Designing a minibinder for a DUF6908 protein

The target is a DUF6908 domain-containing protein from Gammaproteobacteria, possibly a single domain of it.

Target sequence: MKTVFEKNYDLMVKLGIILEDNTVPSYRKSISSGVMDLVVERNELTDGFNDQKCIGFSIAHYFVQCGDLCSDPIMEILYYPDTNMVEAYSFEMSLPPMYEVVYPLPGKVNVKAKKSQNSFLHSWLNNLVAQGHGVKWEDRSAAA

Starting binder: GSMTLKEYKEKVKEQAEQLIKDFIEKTRKAAGRKPTRKELEAFEEYVKGYLDLKLMYIDILIKEEEEEEQQ

Co-folded model of the target and the binder:
């Protein structure tokens, strides 16, 4: 039986967020008609919990109407290539403000946030699949 | 202390109402008219999808809080 961390990894591969070569692109935007774009962006997060090698990235929806552009909601994700697992690192929304992090300090785990955020991530990724995300991607120009 | 989860849920719903109002006002300022029914319905559907996601997370948190109180 797969854990939620393994299930979320599988969904990330299905959506093209994690590529077959075990990488995450520095930036990608998935477009699906009638729903918000999905933005994936690799970041500079360091080693994961217990010195496991990991790749950090975010997934977010951007609000594009009637004001300043902001990411809302946004999750930071840790991807562990050696074990084909992902886990939530943090959740943030801007309106109203909410921020919660799974690993608030070195060696510390917010167990409640870990459970809730990984469960939510599973629901969000299934929602993205149902919305048709992961098919049409906007490629970033060479202006890295 | 801080805002309860149910209060967060209400704030998300209020955001939806405010986004609709802002869309109507911006259309009036930009185009000199109210949005058409089709434009308004499309924007309302977009806003609904956005807020349903945030409500989903808050509902997960509410469910977990209620389960802890019953133990």
């Amino acid at each position: 039986m797969k854990t939620v961390f393994e299930k979320n990894y599988d969904l990330m591969v299905k959506l093209g967020i994690i590529l077959e070569d075990n990488t995450v692109p520095s930036y990608r935007k998935s477009i699906s008609s009638g729903v918000m774009d999905l933005v994936v962006e690799r970041n500079e997060l360091t080693d994961g919990f217990n010195d496991q090698k990991c790749i950090g990235f975010s997934i977010a929806h951007y609000f594009v109407q009637c004001g300043d552009l902001c990411s809302d909601p946004i999750m930071e994700i840790l991807y562990y290539p050696d074990t084909n697992m992902v886990e939530a690192y943090s959740f943030e929304m801007s309106l109203p403000p909410m921020y919660e992090v799974v690993y608030p300090l070195p060696g510390k785990v917010n167990v409640k946030a870990k459970k809730s955020q990984n469960s939510f991530l599973h629901s969000w990724l299934n929602n993205l699949v149902a919305q048709g995300h992961g098919v049409k991607w906007e490629d970033r120009s060479a202006a890295a | 202390g801080s805002m309860t989860l149910k209060e967060y849920k209400e704030k998300v719903k209020e955001q939806a109402e405010q986004l609709i109002k802002d869309f109507i006002e911006k259309t009036r300022k930009a185009a000199g008219r109210k949005p058409t029914r089709k434009e308004l319905e499309a924007f309302e559907e977009y806003v609904k999808g956005y807020l349903d996601l945030k409500l989903m997370y808050i509902d997960i948190l509410i469910k977990e809080e209620e389960e802890e109180e019953q133990q």

All structures and binding outcomes here are computed, not measured.

1. Are Y8H, F23R and L61M together harmful or helpful? Result: Harmful, the prediction says. In the starting design, our baseline, Tyr8 on the binder's first helix touches target Met93, Pro96 and Met98 and hydrogen-bonds to the Pro97 backbone. Binder Phe23 and Leu61 make little or no target contact. The candidate has no reliable modelled placement, leaving the cause open.

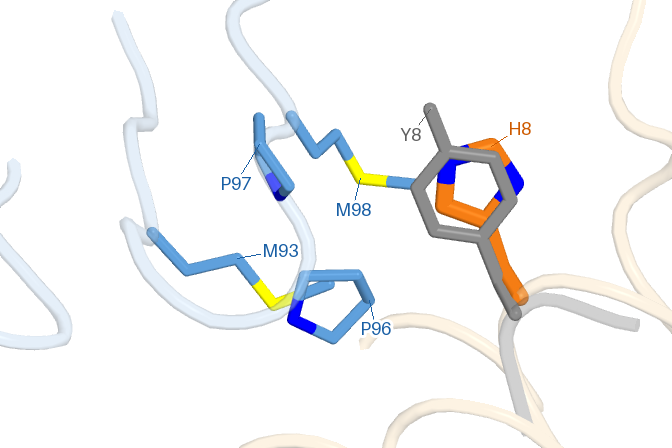
Y8H beside target Met93, Pro96, Pro97 and Met98, with the old side chain gray, the new one orange and target residues blue. Throughout, dashed lines are the polar contacts of just the one model drawn; the text counts only contacts that most of the models share.

2. Statement: Y57V would impair recognition of the target. True? Result: True, predicted recognition is impaired. Tyr57, on the binder's second helix, lies against target Phe91, Met98, Ser116, Gln117 and Phe120. With valine the binder sits differently, and this position meets target Met93, Pro96 and Met98. Valine is probably too small to fill the ring's place.

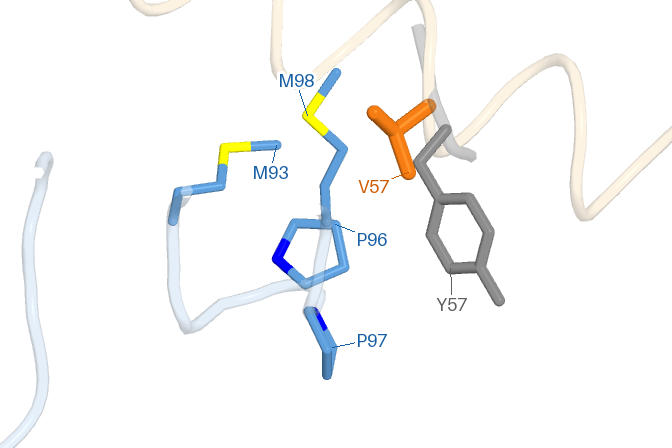
Y57V near target Met93, Pro96 and Met98, with the old binder overlaid on the new pose.

3. Suppose V12T, Q15E and Y57R were present. Would the binder become poorer? Result: Yes, far poorer in prediction, with no dependable docking. On the first helix, Val12 normally touches target Pro96 and Gln15 touches target Leu95. Putting charged arginine in Tyr57's largely nonpolar surroundings is a plausible cause, though untested alone.

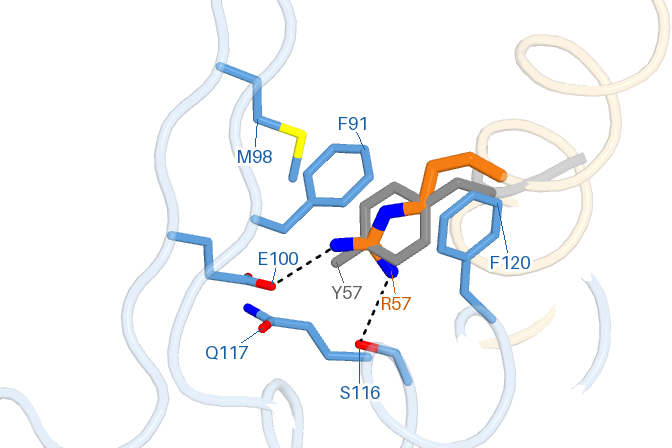
Y57R among target Phe91, Met98, Glu100 and Phe120.

4. Would Y57L, E64A and E68D help or hurt the interaction? Result: They are predicted to hurt badly, and the binding position becomes uncertain. Along the baseline's second helix, Glu64 touches target Ser116 and Glu68 forms a salt bridge with target Lys112. Leucine keeps binder position 57 hydrophobic but lacks a flat ring, which may matter.

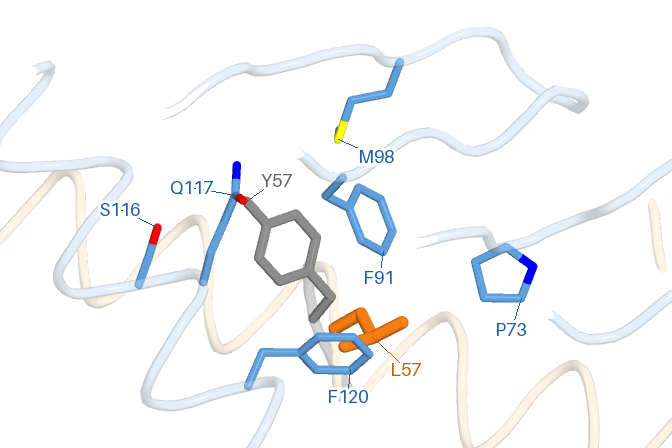
Y57L overlaid on the earlier pose, near target Phe91, Met98 and Phe120.

5. Is E68D alone harmful or helpful? Result: Neither, as modelled. Aspartate is shorter than glutamate but keeps the negative charge and the salt bridge to target Lys112. That points to the other two changes in the previous candidate. The baseline keeps Glu68.

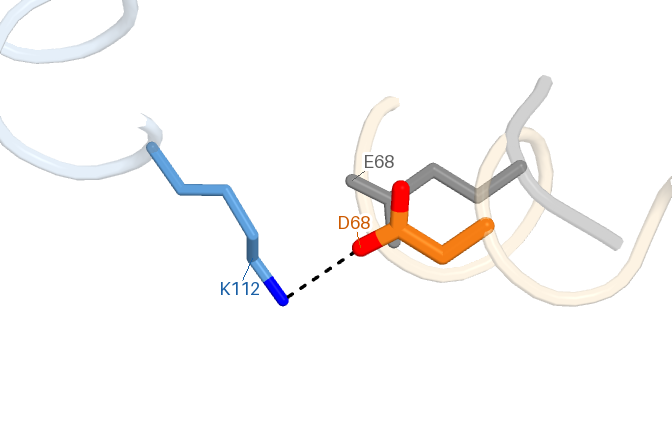
E68D beside target Lys112.

6. Statement: E64Q would impair recognition. True? Result: Not true; recognition is expected to improve. Where Glu64 touches target Ser116, glutamine rests against target Lys112 and hydrogen-bonds to its backbone. Its amide can donate a hydrogen bond, unlike charged glutamate, which may explain the gain. Although binder Tyr57 also loses contact with Ser116, E64Q joins the baseline.

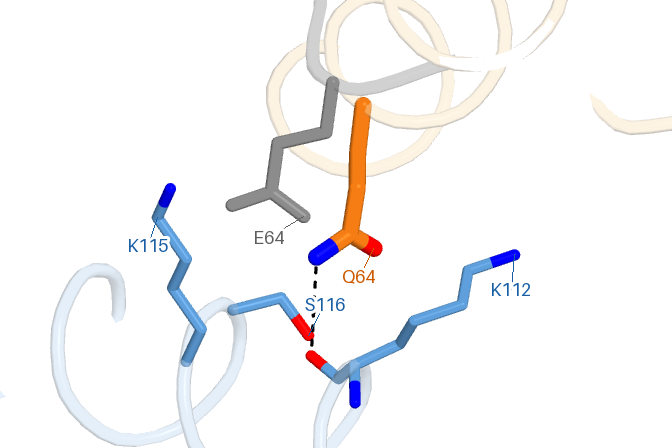
E64Q with target Lys112, Lys115 and Ser116.

7. Suppose K11F, M56E and E68L were present. Would the binder become poorer? Result: Yes, much poorer by prediction. Phe11, on the first helix, adds target Leu95 to lysine's contact with Pro96. On the second, Glu56 hydrogen-bonds to target Ser123 but gives up methionine's packing against Phe120, while Leu68 touches target Lys112 without a salt bridge. Either loss could outweigh the additions.

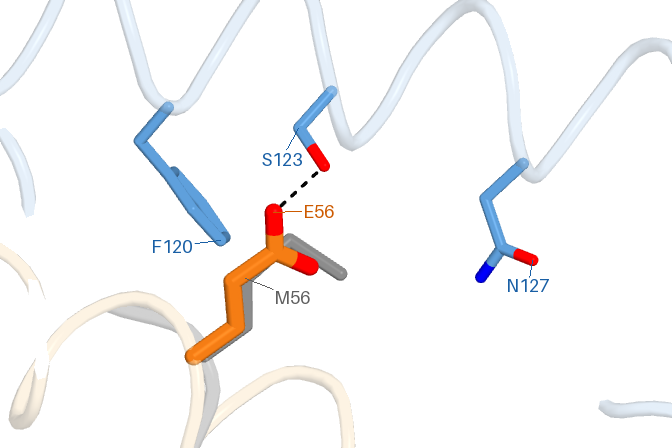
M56E near target Phe120, Ser123 and Asn127.

8. Would V12M, Y50W and Y57V help or hurt? Result: Hurt, and severely, in a prediction that yields no trustworthy complex. The baseline's Tyr50, on the second helix, contacts target Met36 and Phe63 and hydrogen-bonds to Asp72. Tryptophan is bulkier and lacks that hydroxyl. But Y57V is already unfavorable alone, so neither Y50W nor V12M can be judged separately.

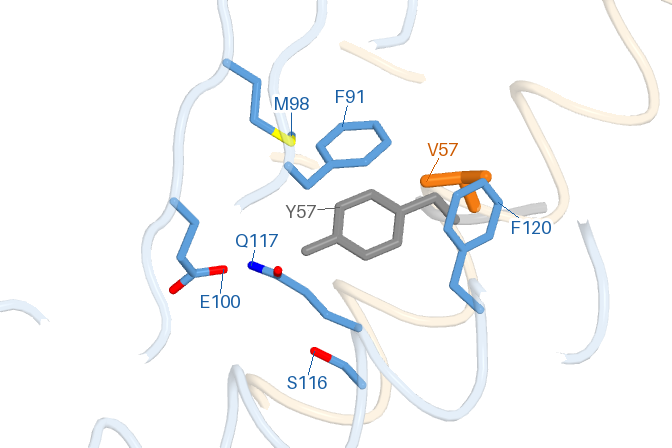
Y57V overlaid on the earlier pose, near target Phe91, Met98 and Phe120.

9. Are Y8R, L53F and Y57F harmful or helpful? Result: Very harmful, computationally, with no clear binding arrangement. Leu53, on the second helix, normally nestles against target Pro73, Phe120 and Trp124, where phenylalanine might be crowded. The binder also loses Tyr8's ring and Tyr57's hydroxyl, so the blame cannot be divided.

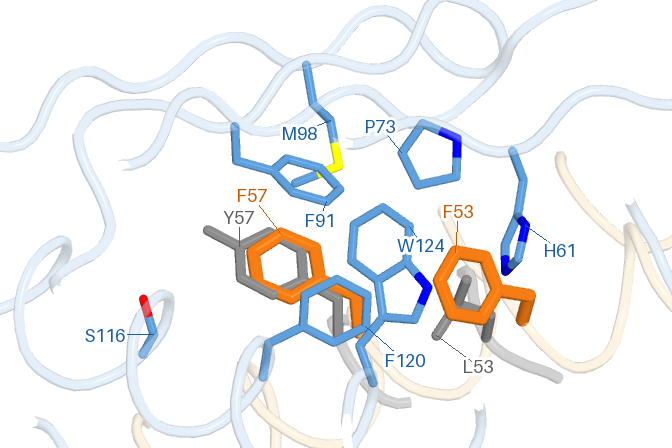
Y57F and L53F near target Pro73, Phe91, Phe120 and Trp124.

10. Statement: L19M, I60Y and Q64A would impair recognition. True? Result: True, according to the prediction. Met19, on the first helix, lets go of target Phe63. On the second, Tyr60 keeps isoleucine's contact with target Phe120, trades Ser116 for Ser119 and hydrogen-bonds to Ser123. Binder Tyr57 gains a hydrogen bond to target Glu100. Ala64, however, cannot make glutamine's bond to the target's Lys112 backbone, one possible reason for the decline.

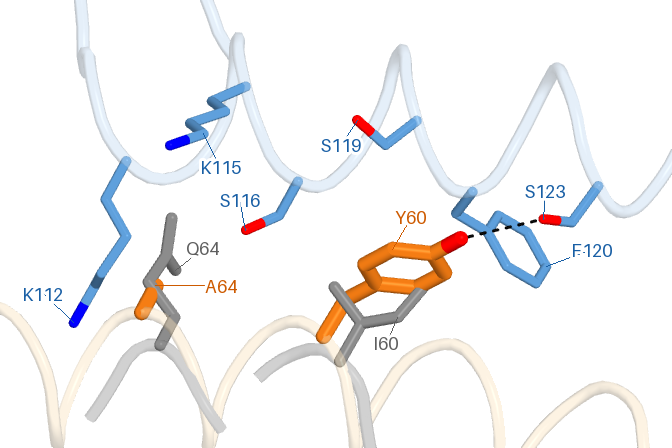
I60Y and Q64A near target Lys112, Ser116, Ser119, Phe120 and Ser123.

11. Suppose L19K were present. Would the binder become poorer? Result: Yes, a poorer one is predicted. Both leucine and lysine touch target Phe63, so the contacts alone do not explain it. A branched, nonpolar side chain may simply suit that spot better.

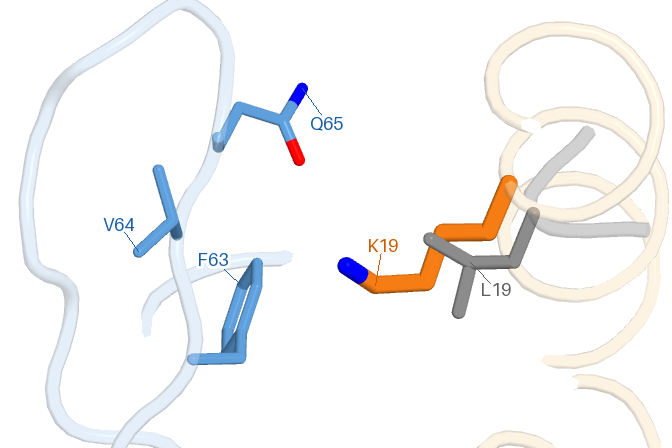
L19K beside target Phe63, Val64 and Gln65.

12. Would Y46V, G49L and L53I help or hurt? Result: They are expected to hurt greatly, and no convincing placement emerges. All lie on the second helix, where Tyr46 covers target Val35, Met36 and Phe63, and Gly49 just grazes Met36. Added bulk at 49 or altered branching at 53 could spoil the fit, but neither is isolated.

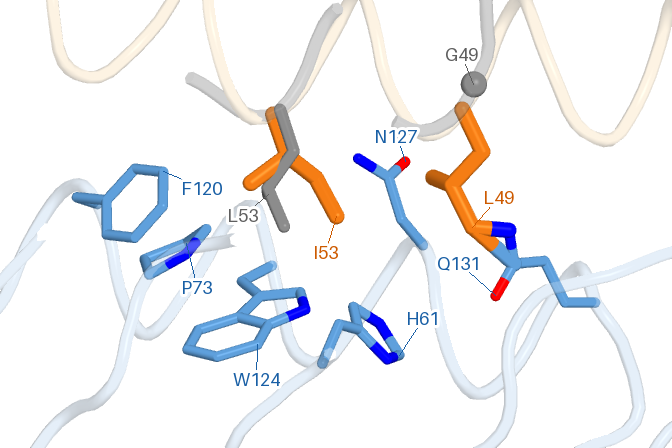
L53I and G49L near target His61, Pro73, Phe120 and Trp124.

13. Is K54L harmful or helpful? Result: Harmful in this modelled complex. Lys54, midway along the second helix, touches target Met93, forms a salt bridge with Asp72 and hydrogen-bonds to the Leu95 backbone. Leucine surrenders both polar links and sits against Pro73 and Met93. Contacts elsewhere shift too: binder Phe43 gains target Phe63, while binder Gln15, Leu19 and Tyr50 lose target Leu95, Phe63 and Met36, respectively. The baseline keeps lysine.

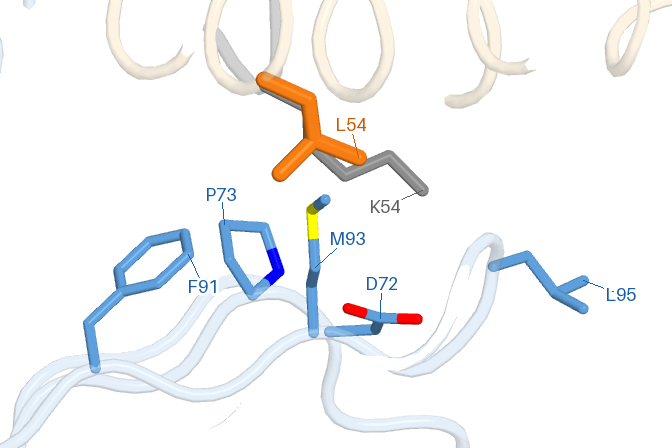
K54L among target Asp72, Pro73, Met93 and Leu95.

14. Statement: Y8V would impair recognition. True? Result: Not true; predicted recognition stays about level. Valine retains target Pro96 and Met98 but loses Met93 and the Pro97 backbone bond, while binder Tyr57 picks up a hydrogen bond to target Glu100. A small hydrophobic residue seems sufficient here, though the baseline keeps Tyr8.

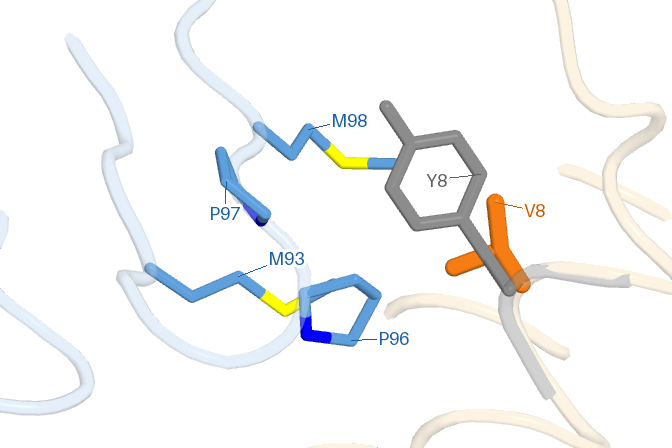
Y8V beside target Met93, Pro96, Pro97 and Met98.

15. Suppose Q15E, K26R and Y46I were present. Would the binder become poorer? Result: No, a better one is predicted. On the first helix, Glu15 still touches target Leu95, and position 26 still has no lasting target contact. Ile46 only brushes target Gly34 and Met36, covering less than tyrosine, and binder Tyr57 hydrogen-bonds to target Glu100. These contacts offer no clear explanation, and all three changes enter the baseline with shared credit.

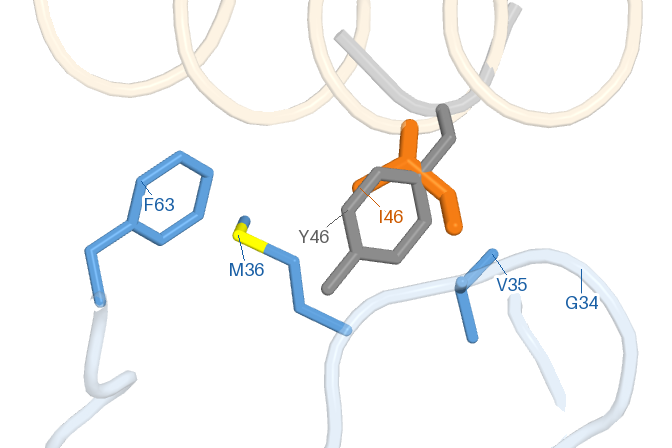
Y46I near target Gly34, Val35, Met36 and Phe63.

16. Would K54L help or hurt on this baseline? Result: Help, the prediction says. Leucine again exchanges the links to target Asp72 and Leu95 for nonpolar contact with Pro73 and Met93. This time the only loss elsewhere is binder Tyr57's bond to target Glu100. The three preceding changes may let leucine fit with less rearrangement, and K54L is kept.

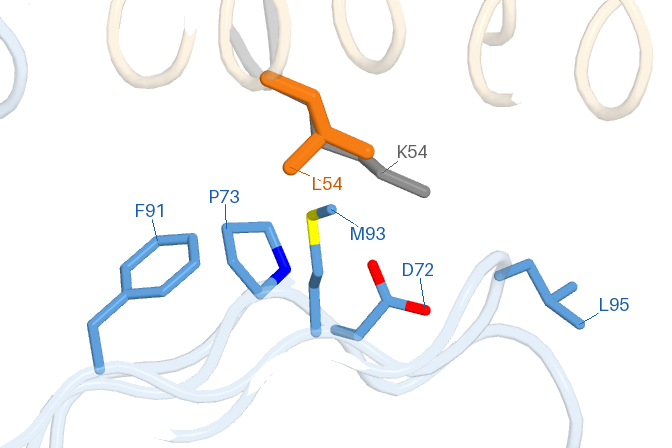
K54L with target Asp72, Pro73, Phe91, Met93 and Leu95.

The best design carries Q15E, K26R, Y46I, K54L and E64Q. It is predicted to bind far better than the start, with a confidently modelled interface.

Final binder: GSMTLKEYKEKVKEEAEQLIKDFIERTRKAAGRKPTRKELEAFEEIVKGYLDLLLMYIDILIKQEEEEEQQ

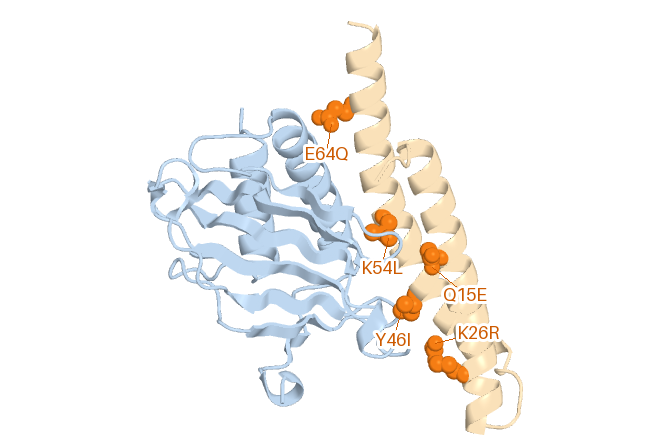
The final complex, target pale blue and binder pale orange, with side chains that differ from the start as orange spheres.

For this target, the predictions favor a largely hydrophobic face on the binder's second helix. Tyr57 lies against target Phe91, Met98 and Phe120, and every candidate replacing it fares worse. Binder Leu53, Met56 and Ile60 also gather around Phe120, while binder Tyr50 pairs ring packing with a hydrogen bond to target Asp72. These four are changed only in combinations, so the case for keeping each is less direct. Leucine at binder position 54 is favored only alongside Glu15, Arg26 and Ile46, the last of which ends up against target Val35 and Phe63.

Near target Lys112, the predictions favor glutamine at binder position 64 and accept either acidic residue at 68. On the first helix, positions 8, 11, 12 and 15 cover the target's Leu95 and Pro96, with tyrosine or valine serving at 8. The modelled results argue against shrinking Tyr57 to valine, placing lysine at 19 and, more tentatively, adding charge or bulk around target Phe120.